# Residue replacements in a nanobody against a winged helix-turn-helix protein

The target is a winged helix-turn-helix domain-containing protein from Bacteroidota.

Target sequence: MREFIARVRVIFRRNEEKARYSSPQSAQIIIAGLEIDVDKRKVMLRGERIELSPREFELIVLLASNPCRSYSRKQLLSLVWGYDFEGYEHTVNTRINRLRGKIETDVSSPTFILTTWGIGYRFNEEL

Starting nanobody, numbered sequentially along the chain: QVQLQESGGGLVQAGGSLRLSCAASGNIVFLLPLGWYRQAPGKEREFVAAISLTGITNYADSVKGRFTISRDNAKNTVYLQMNSLKPEDTAVYYCASGGGLYWGQGTQVTVSS

Structure prediction before any mutation:
Amino acid sequence: MREFIARVRVIFRRNEEKARYSSPQSAQIIIAGLEIDVDKRKVMLRGERIELSPREFELIVLLASNPCRSYSRKQLLSLVWGYDFEGYEHTVNTRINRLRGKIETDVSSPTFILTTWGIGYRFNEEL
Amino acid sequence: QVQLQESGGGLVQAGGSLRLSCAASGNIVFLLPLGWYRQAPGKEREFVAAISLTGITNYADSVKGRFTISRDNAKNTVYLQMNSLKPEDTAVYYCASGGGLYWGQGTQVTVSS
């Protein structure tokens, strides 16, 4: 947990410094065989390239960047879609289901994208 | 913490154009959607446009075809190009991150007849 958060913060500090020096460094998230390169929009799982739709990619980036945090569906609409119009929360469930279908070995027993019952979804902090 | 700073507001004649900019700074800001909301006097703040991390755009029906949102991820800056402006577009325009998790201070746009 703490090492993951520190690695994410280091990447973002370098990106801010990059504004002055045109650095090629990218934001990366690496957890338990899952590797996310934000700039290249590339996801690897245990060495295999995983093809995600734009929305699936955006969801996993947000969730994996804050594994300790549970997000409600309304929060995910705001944080990923950029709006929180009433009645659109089902879209979140659809995208989570599709994302799980691509990265979970068993969608009925997910290990990366967990449900926080009564709240919404979170990335597993114990990987 | 995310900080948002708008610029580019002003007075413009009906039918004219204006371009708003919003510089975003802070941790993880470029992972979030960026967008614009507006608030006319005596009215509630309303959604105008948003652009996601990967460039997916959404517009309110009232501005579709006239306004264009874009973002420069290297500069963490979002732009709103406003064409064919109408007096009804007069409002304070707010930059937003995360669909309203973070807000700028707003910039006034006034469209005269």
């Amino acid at each position: 947990m703490r090492e993951f958060i520190a690695r994410v913060r280091v990447i973002f500090r370098r990106n801010e410094e990059k504004a002055r020096y045109s650095s090629p460094q990218s934001a990366q998230i690496i957890i338990a065989g899952l590797e996310i390169d934000v700039d290249k929009r590339k996801v690897m799982l245990r060495g295999e390239r995983i093809e995600l739709s734009p929305r699936e990619f955006e969801l996993i980036v947000l969730l994996a960047s804050n594994p300790c945090r549970s997000y409600s569906r309304k929060q995910l609409l705001s944080l990923v879609w950029g709006y929180d119009f009433e009645g659109y929360e089902h879209t979140v469930n659809t995208r989570i289901n599709r994302l799980r279908g691509k990265i979970e070995t068993d969608v009925s027993s997910p290990t990366f994208i967990l449900t926080t019952w009564g709240i919404g979804y979170r990335f597993n902090e114990e990987l | 913490q995310v900080q948002l700073q708008e610029s580019g507001g002003g007075l413009v004649q009906a039918g004219g154009s204006l371009r708003l900019s919003c510089a975003a700074s802070g941790n993880i800001v470029f992972l979030l959607p960026l967008g614009w909301y507006r608030q006319a006097p005596g009215k509630e703040r309303e959604f105008v446009a948003a652009i996601s991390l990967t460039g997916i755009t959404n517009y309110a029906d009232s501005v579709k075809g006239r306004f264009t949102i874009s973002r420069d991820n290297a500069k963490n800056t979002v732009y709103l190009q406003m064409n064919s402006l109408k007096p009804e577009d007069t409002a304070v325009y707010y930059c937003a991150s995360g669909g309203g998790l973070y807000w700028g201070q707003g910039t006034q746009v006034t469209v005269s007849s």

All the structures and outcomes described here are computed predictions, and none has been measured in an experiment.

Variant 1. Phe30Ser+Gly99Lys: predicted to be a much worse binder than the starting design. In the starting nanobody, Phe30 of CDR1 rests against target Phe12 and Ala27, while Gly99 of CDR3 makes a main-chain hydrogen bond with the backbone of target Ser78. The variant has no reliable placement on the target, so its new contacts cannot be read. Serine gives up a broad nonpolar surface, and lysine adds bulk and charge where two backbones meet. Either could be responsible.

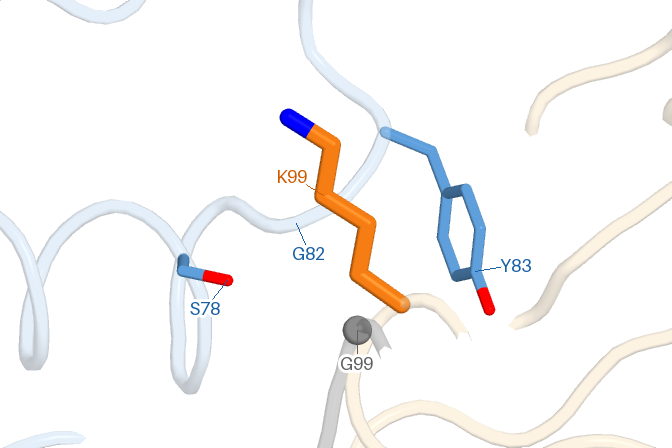
Gly99Lys near target Ser78, Gly82 and Tyr83, with the old side chain in gray, the new one in orange and the target's residues in blue. Throughout, dashed lines are the polar contacts of just the one model drawn; the text follows the consensus of the predictions, so the two can differ.

Variant 2. What Thr54Gln produces is much weaker predicted binding. The nanobody's Thr54, in CDR2, lies against target Arg41 and Glu58, has backbone hydrogen bonds to both, and makes a further hydrogen bond to Glu58. With glutamine, no dependable complex emerges. Glutamine can also form hydrogen bonds, but its polar group sits at the end of a longer, more flexible arm, so the site may depend on threonine's compact geometry.

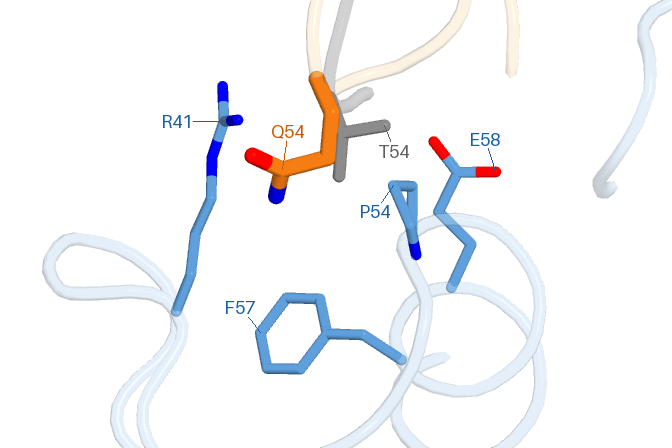
Thr54Gln, with the variant laid onto the earlier design's pose, beside target Arg41, Pro54, Phe57 and Glu58.

Variant 3. Relative to the current lead, still the starting design, Ile56Val greatly weakens the modelled association. Ile56 of CDR2 sits against target Pro54 and Arg55, and the valine variant finds no well-defined position on the target. Valine keeps the branched, nonpolar character and is only one carbon smaller. That extra reach may matter against the proline ring and the aliphatic stem of the arginine, though the contacts hardly explain so large a loss.

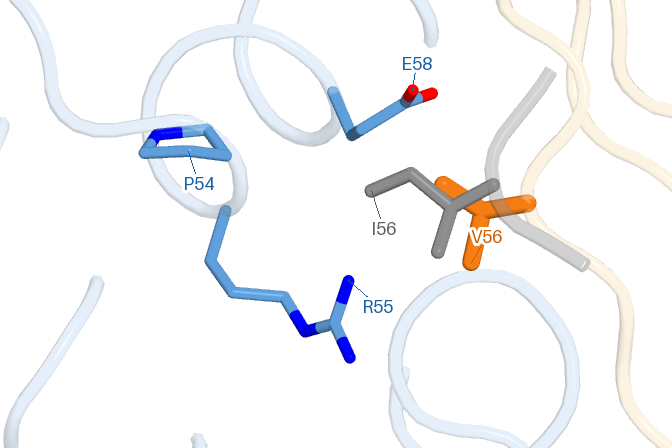
Ile56Val beside target Pro54, Arg55 and Glu58.

Variant 4. Asn27Phe+Gly99Ala: expected to bind far less well. Asn27 of CDR1 has no persistent contact with the target, whereas the nanobody's Gly99 holds the backbone hydrogen bond to target Ser78. How the variant would dock is unclear. Alanine could restrict a loop conformation available to glycine, or the added aromatic ring could disturb CDR1, and the pair does not separate these possibilities.

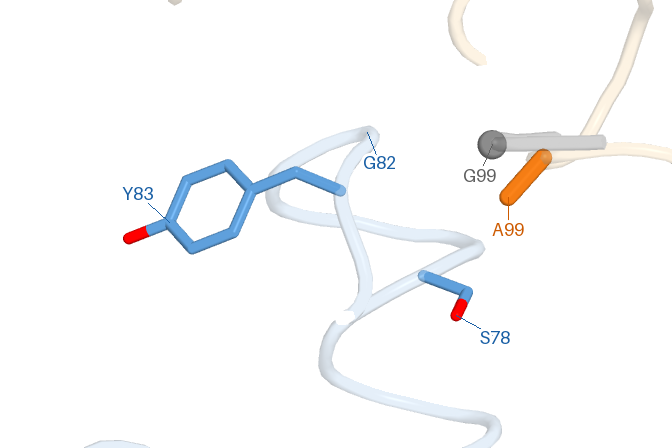
Gly99Ala near target Ser78, Gly82 and Tyr83.

Variant 5. Asn58Phe yields far weaker binding in the prediction. Asn58 of CDR2 leans on target Tyr83. A phenylalanine might in principle stack with that tyrosine, but the variant gives no trustworthy arrangement in which to look for stacking. The larger ring may not fit, or the site may need the polar amide.

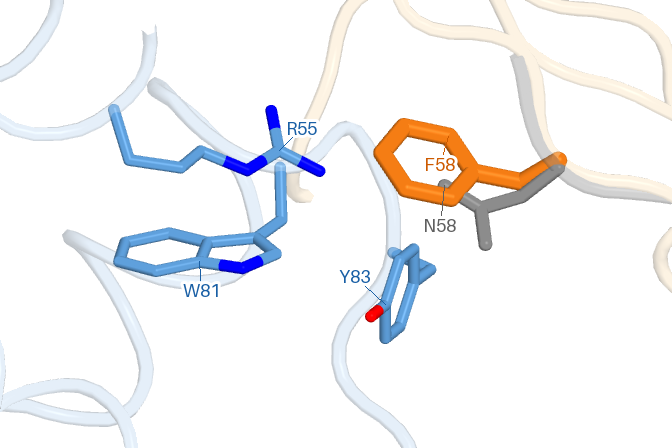
Asn58Phe, with the variant superposed on the earlier design's pose, near target Arg55, Trp81 and Tyr83.

Variant 6. Compared with the current lead, Gly26Ala+Pro33Gly sharply weakens the predicted association. Both positions are in CDR1. Gly26 makes no lasting target contact, but Pro33 nestles against the target stretch of Leu79, Val80, Trp81 and Gly82. The variant cannot be placed with any assurance. Losing the proline's contact surface and rigidity is a plausible cause, although the alanine may contribute.

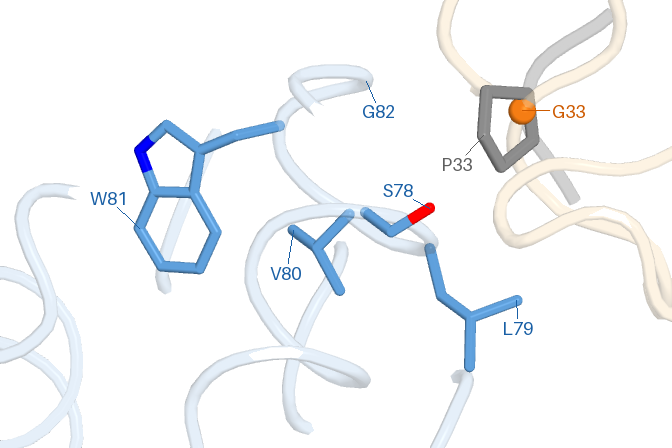
Pro33Gly against the target segment from Ser78 to Gly82.

Variant 7. Leu101Val: predicted to be a better binder. Leu101 of CDR3 rests on target Leu79, and the shorter valine only grazes it. Reduced contact does not by itself explain a gain. Perhaps the smaller, beta-branched side chain lets the loop or its neighbors settle more comfortably. Val101 is carried forward, and this variant becomes the current lead.

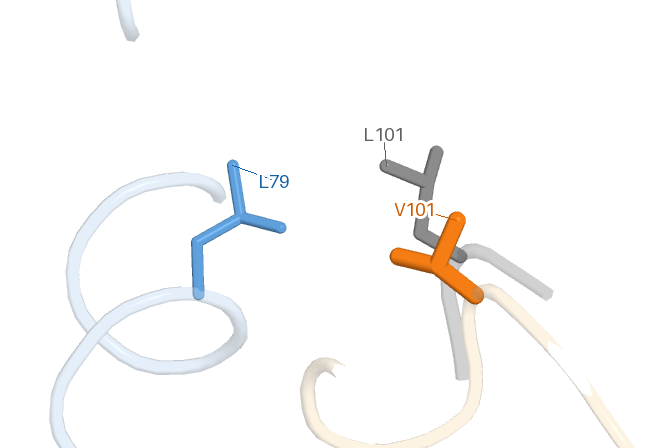
Leu101Val next to target Leu79.

Variant 8. What Leu31Val+Asn58Ile gives is much weaker computed binding. In the current lead, Leu31 of CDR1 meets target Val38 and Val61, and Asn58 of CDR2 both touches and hydrogen-bonds to target Tyr83. The variant has no settled binding mode. Isoleucine cannot make a side-chain hydrogen bond, and valine may fall short of the nonpolar patch, so both replacements are suspect.

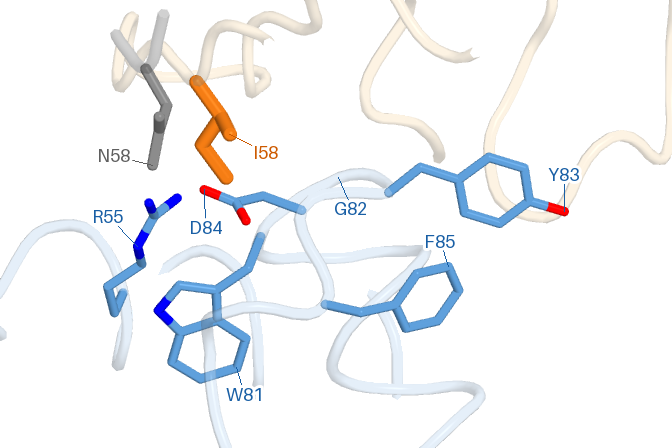
Asn58Ile near target Arg55 and the segment from Trp81 to Phe85.

Variant 9. Against the current lead, Ile56Phe+Asn58Trp greatly weakens the expected association. These replacements put large aromatic rings in CDR2, where Ile56 lies on target Pro54 and Arg55 and Asn58 bonds to target Tyr83. No credible docking remains. Crowding is a reasonable guess and would agree with the result for Asn58Phe, but the share of each ring is unknown.

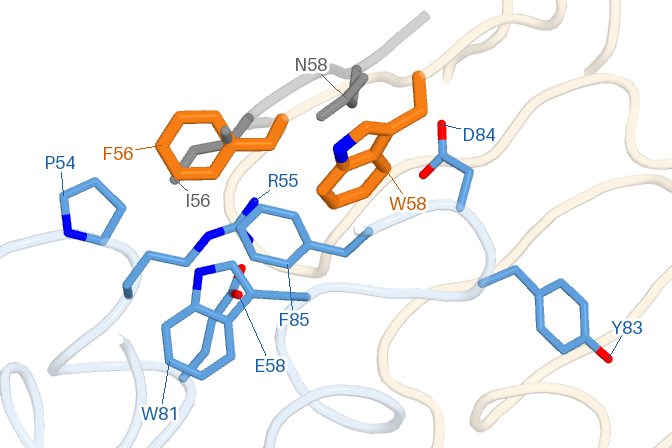
Ile56Phe+Asn58Trp with target residues including Pro54, Arg55, Trp81 and Tyr83.

Variant 10. Leu31Pro+Leu53Glu: a far worse binder, by prediction. The nanobody's Leu31 contacts target Val38 and Val61, while its Leu53, in CDR2, brushes the same valines along with target Phe57 and Glu58. The variant's position on the target is unresolved. Proline may distort CDR1, and glutamate would bring a negative charge to a largely nonpolar patch beside the target's own Glu58.

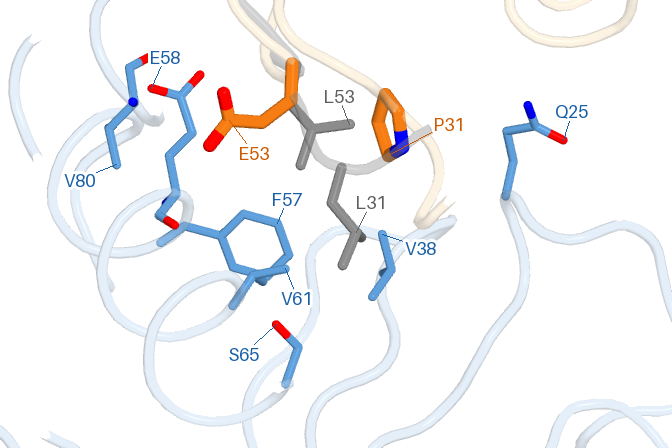
Leu31Pro+Leu53Glu, with the variant laid onto the earlier design's pose, near target Val38, Phe57, Glu58 and Val61.

Variant 11. Leu53Lys leads to much weaker modelled binding. The nanobody's Leu53 makes only light contact with target Val38, Phe57, Glu58 and Val61, yet with lysine there the complex is no longer reliably defined. Lysine could conceivably pair with the glutamate, but the other neighbors are hydrophobic. The cost of taking a charge out of water probably outweighs any such attraction.

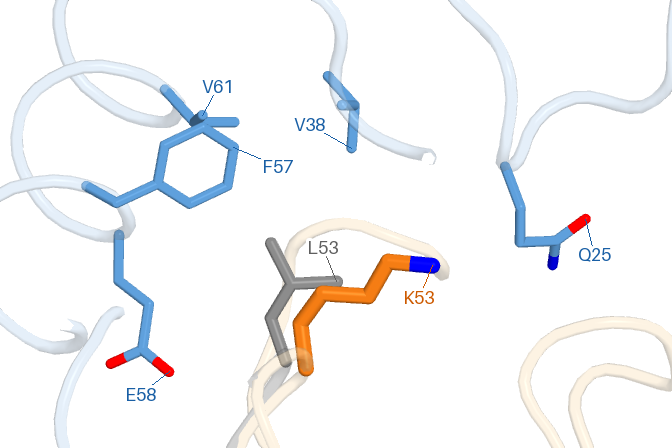
Leu53Lys, with the variant superposed on the earlier design's pose, among target Gln25, Val38, Phe57, Glu58 and Val61.

Variant 12. Relative to the current lead, Leu31Gly+Val101Leu severely weakens the predicted association. Glycine removes the nanobody side chain that meets target Val38 and Val61, and leucine replaces the valine that skims target Leu79. No dependable placement results. The starting design does dock with Leu101, and this variant differs from it only by Leu31Gly, which points to the glycine. Lost nonpolar contact or a looser CDR1 could be the reason.

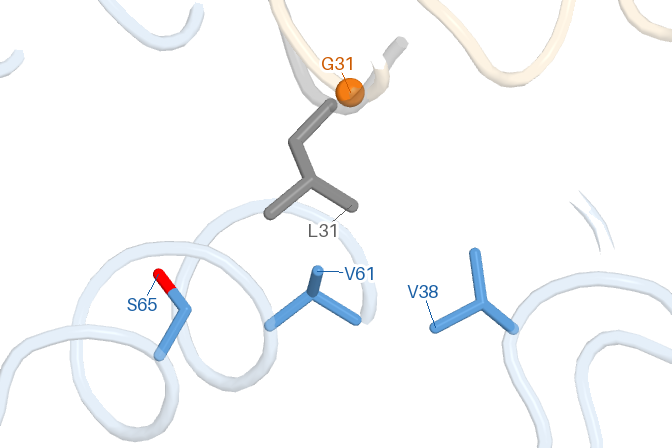
Leu31Gly, with the variant laid onto the earlier design's pose, near target Val38, Val61 and Ser65.

Variant 13. Ile56Gln: expected to be a much poorer binder. The nanobody's isoleucine covers target Pro54 and Arg55, whereas the glutamine variant has no clear docking position. Glutamine has ample length but is polar and flexible. Taken with Ile56Val, this suggests that the site needs both the reach and the nonpolar shape of isoleucine.

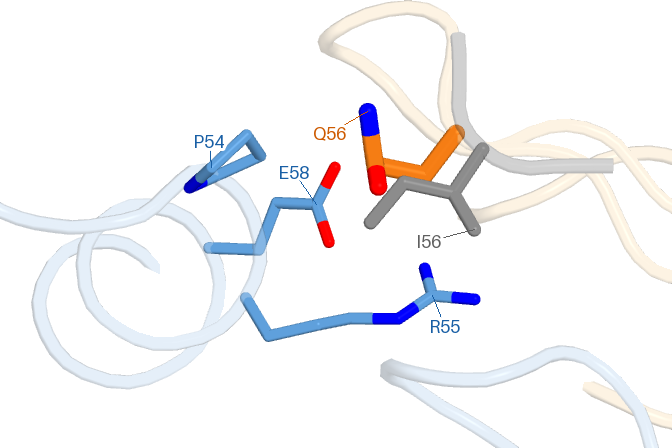
Ile56Gln beside target Pro54, Arg55 and Glu58.

Variant 14. What Leu53Asn+Ile56Val produces is far weaker predicted binding. In CDR2, a polar amide replaces the leucine near target Val38, Phe57, Glu58 and Val61, and the side chain facing target Pro54 and Arg55 is shortened. The resulting complex is too uncertain to inspect. Ile56Val alone causes a large loss in the starting design, so little can be concluded about the asparagine.

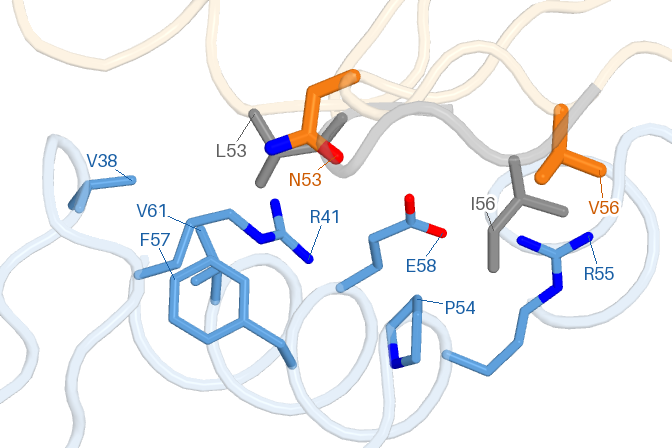
Leu53Asn+Ile56Val with target residues including Val38, Pro54, Arg55 and Glu58.

Variant 15. Compared with the current lead, Leu32Ile+Pro33Arg strengthens the modelled association. In CDR1, Leu32 contacts target Leu79, whereas Ile32 lies against target Glu58 and Val80. Arg33 keeps the proline's contacts with target Trp81 and Gly82 but not those with Leu79 and Val80. It adds a hydrogen bond to the backbone of target Trp81 and a salt bridge to target Asp84, which may offset its closeness to the like charge of target Arg55. The nanobody also shifts, bringing its Ile28 onto target Val61 and its Val29 onto target Leu62 and Leu79. In exchange, its Leu31 leaves target Val61, its Phe47 leaves target Phe85, and its Asn58 loses the hydrogen bond to target Tyr83. The arginine's polar contacts are an appealing explanation, but neither replacement is tested alone. Both are carried forward with Val101 in the new lead.

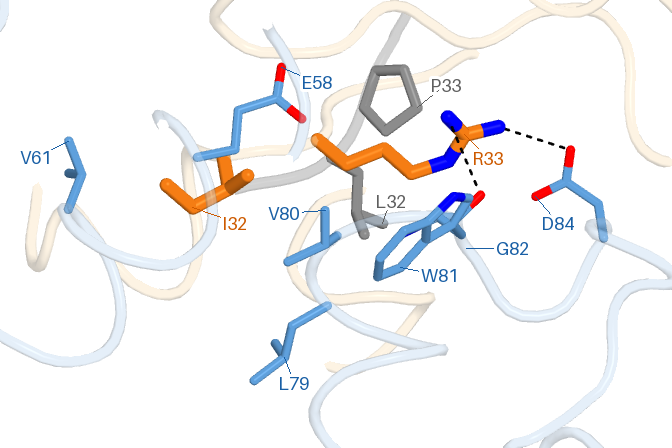
Leu32Ile+Pro33Arg with target residues including Glu58, Val80, Trp81, Gly82 and Asp84.

Variant 16. Gly99Ile: predicted to be a worse binder. In the current lead, Gly99 of CDR3 makes only glancing contact with target Ser78 and Tyr83. Isoleucine sits more fully against target Ser78 and Gly82, but the nanobody moves and its Arg33 loses the salt bridge to target Asp84. The added local contact seems to come at the price of a more useful interaction nearby.

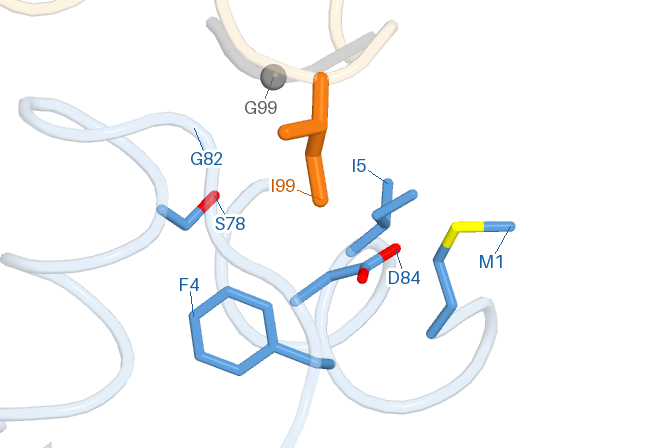
Gly99Ile, with the old binder laid onto the new pose, near target residues including Ser78, Gly82 and Asp84.

Variant 17. Thr54Tyr+Tyr102Trp brings weaker computed binding. The nanobody's Tyr54 keeps the backbone hydrogen bonds to target Arg41 and Glu58, still lies against those residues and target Pro54, and also reaches target Phe57. However, threonine's additional hydrogen bond to Glu58 disappears, the nanobody shifts, and its Leu53 loses contact with that same glutamate. At position 102 in CDR3, neither tyrosine nor tryptophan touches the target consistently. Loss of the threonine hydroxyl is the likelier cause and would fit Thr54Gln, though an indirect effect of the tryptophan cannot be excluded.

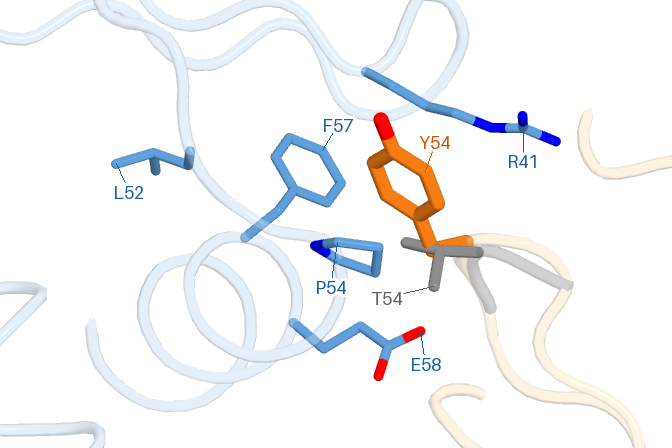
Thr54Tyr among target Arg41, Leu52, Pro54, Phe57 and Glu58.

Variant 18. Relative to the current lead, which now carries Ile32 and Arg33, Leu53Lys greatly weakens the predicted association. The nanobody's Leu53 here rests against target Val38 and Glu58, and lysine again leaves no convincing complex. The same result in two backgrounds supports the inference that this site prefers a nonpolar side chain despite the neighboring acid.

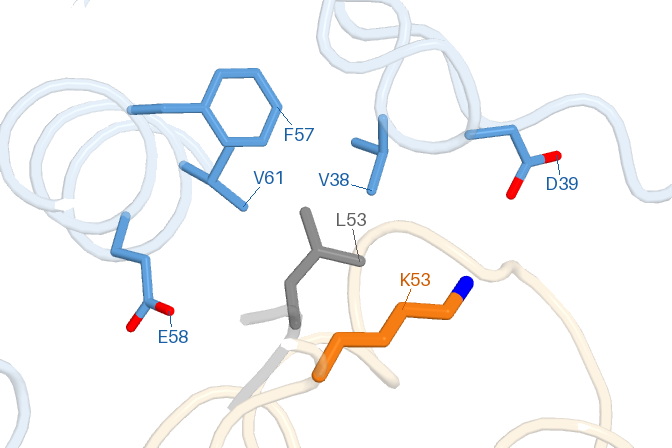
Leu53Lys near target Val38, Asp39, Phe57, Glu58 and Val61.

Variant 19. Gly100Leu: expected to be a better binder. Gly100 of CDR3 only brushes target Tyr83, whereas leucine settles against Ile5 in the target's N-terminal helix. The nanobody repositions, and its framework Trp103 also comes onto Ile5. The gain plausibly comes from burying this nonpolar patch under both side chains. Leu100 is kept.

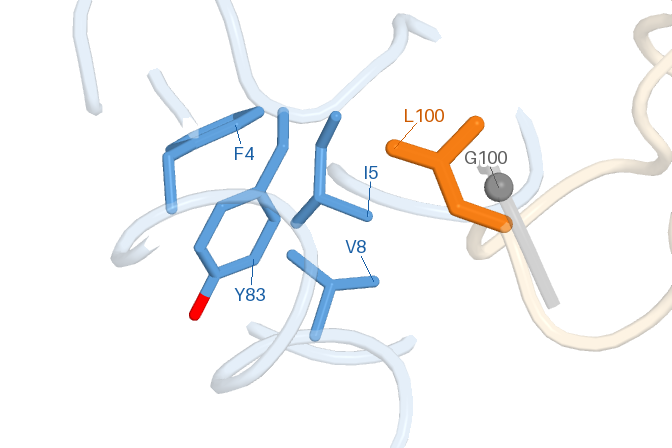
Gly100Leu near target Phe4, Ile5, Val8 and Tyr83.

The best design overall carries Leu32Ile+Pro33Arg+Gly100Leu+Leu101Val. It is predicted to bind far better than the starting nanobody, and its interface is modelled with confidence.

Final sequence: QVQLQESGGGLVQAGGSLRLSCAASGNIVFLIRLGWYRQAPGKEREFVAAISLTGITNYADSVKGRFTISRDNAKNTVYLQMNSLKPEDTAVYYCASGGLVYWGQGTQVTVSS

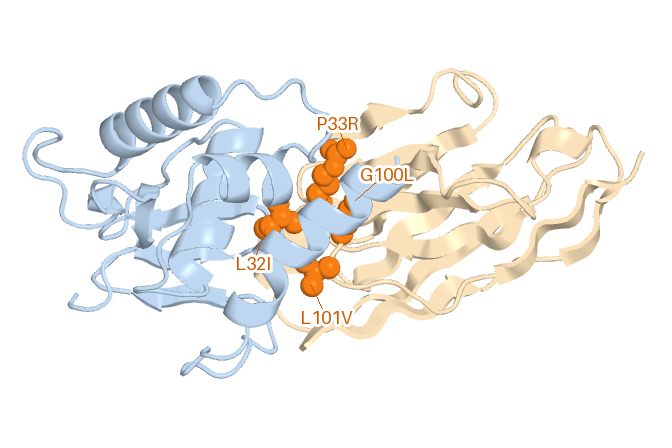
The whole final complex, with the target in pale blue, the nanobody in pale orange and the side chains that differ from the start as orange spheres.

The predictions favor a binder that surrounds target Glu58 with small hydrogen-bonding groups and aliphatic side chains. In CDR2, Ser52 and Thr54 hydrogen-bond to that glutamate, and Thr54 also has backbone hydrogen bonds to it and to target Arg41. Beside them, Leu53 covers target Val38 and Glu58, and Ile56 covers target Pro54 and Arg55.

In CDR1, the favored surface is mostly hydrophobic. Ile28, Val29, Phe30 and Ile32 between them meet target Val61, Leu62, Leu79 and Val80. The nanobody's Arg33 lies along target Trp81 and Gly82 and hydrogen-bonds to the Trp81 backbone. Its salt bridge to target Asp84 is not among the final contacts, so that pairing should not be taken as a requirement. In and just after CDR3, the predictions favor nonpolar side chains facing the target's N-terminal helix, with Leu100 and Trp103 on target Ile5 and Val101 now on target Phe12. The nanobody's Tyr102 adds a hydrogen bond to target Glu16, and its framework Glu44 touches target Arg2.

On the evidence of single replacements, the predictions argue against lysine at nanobody position 53, glutamine at 54, valine or glutamine at 56, and isoleucine at 99. They also disfavor phenylalanine at 58 and glycine at 31 in the early designs, although neither position is among the final contacts. Added contact surface is not enough in itself, and it is best sought where it leaves the hydrogen bonds around target Glu58 and the other polar contacts intact.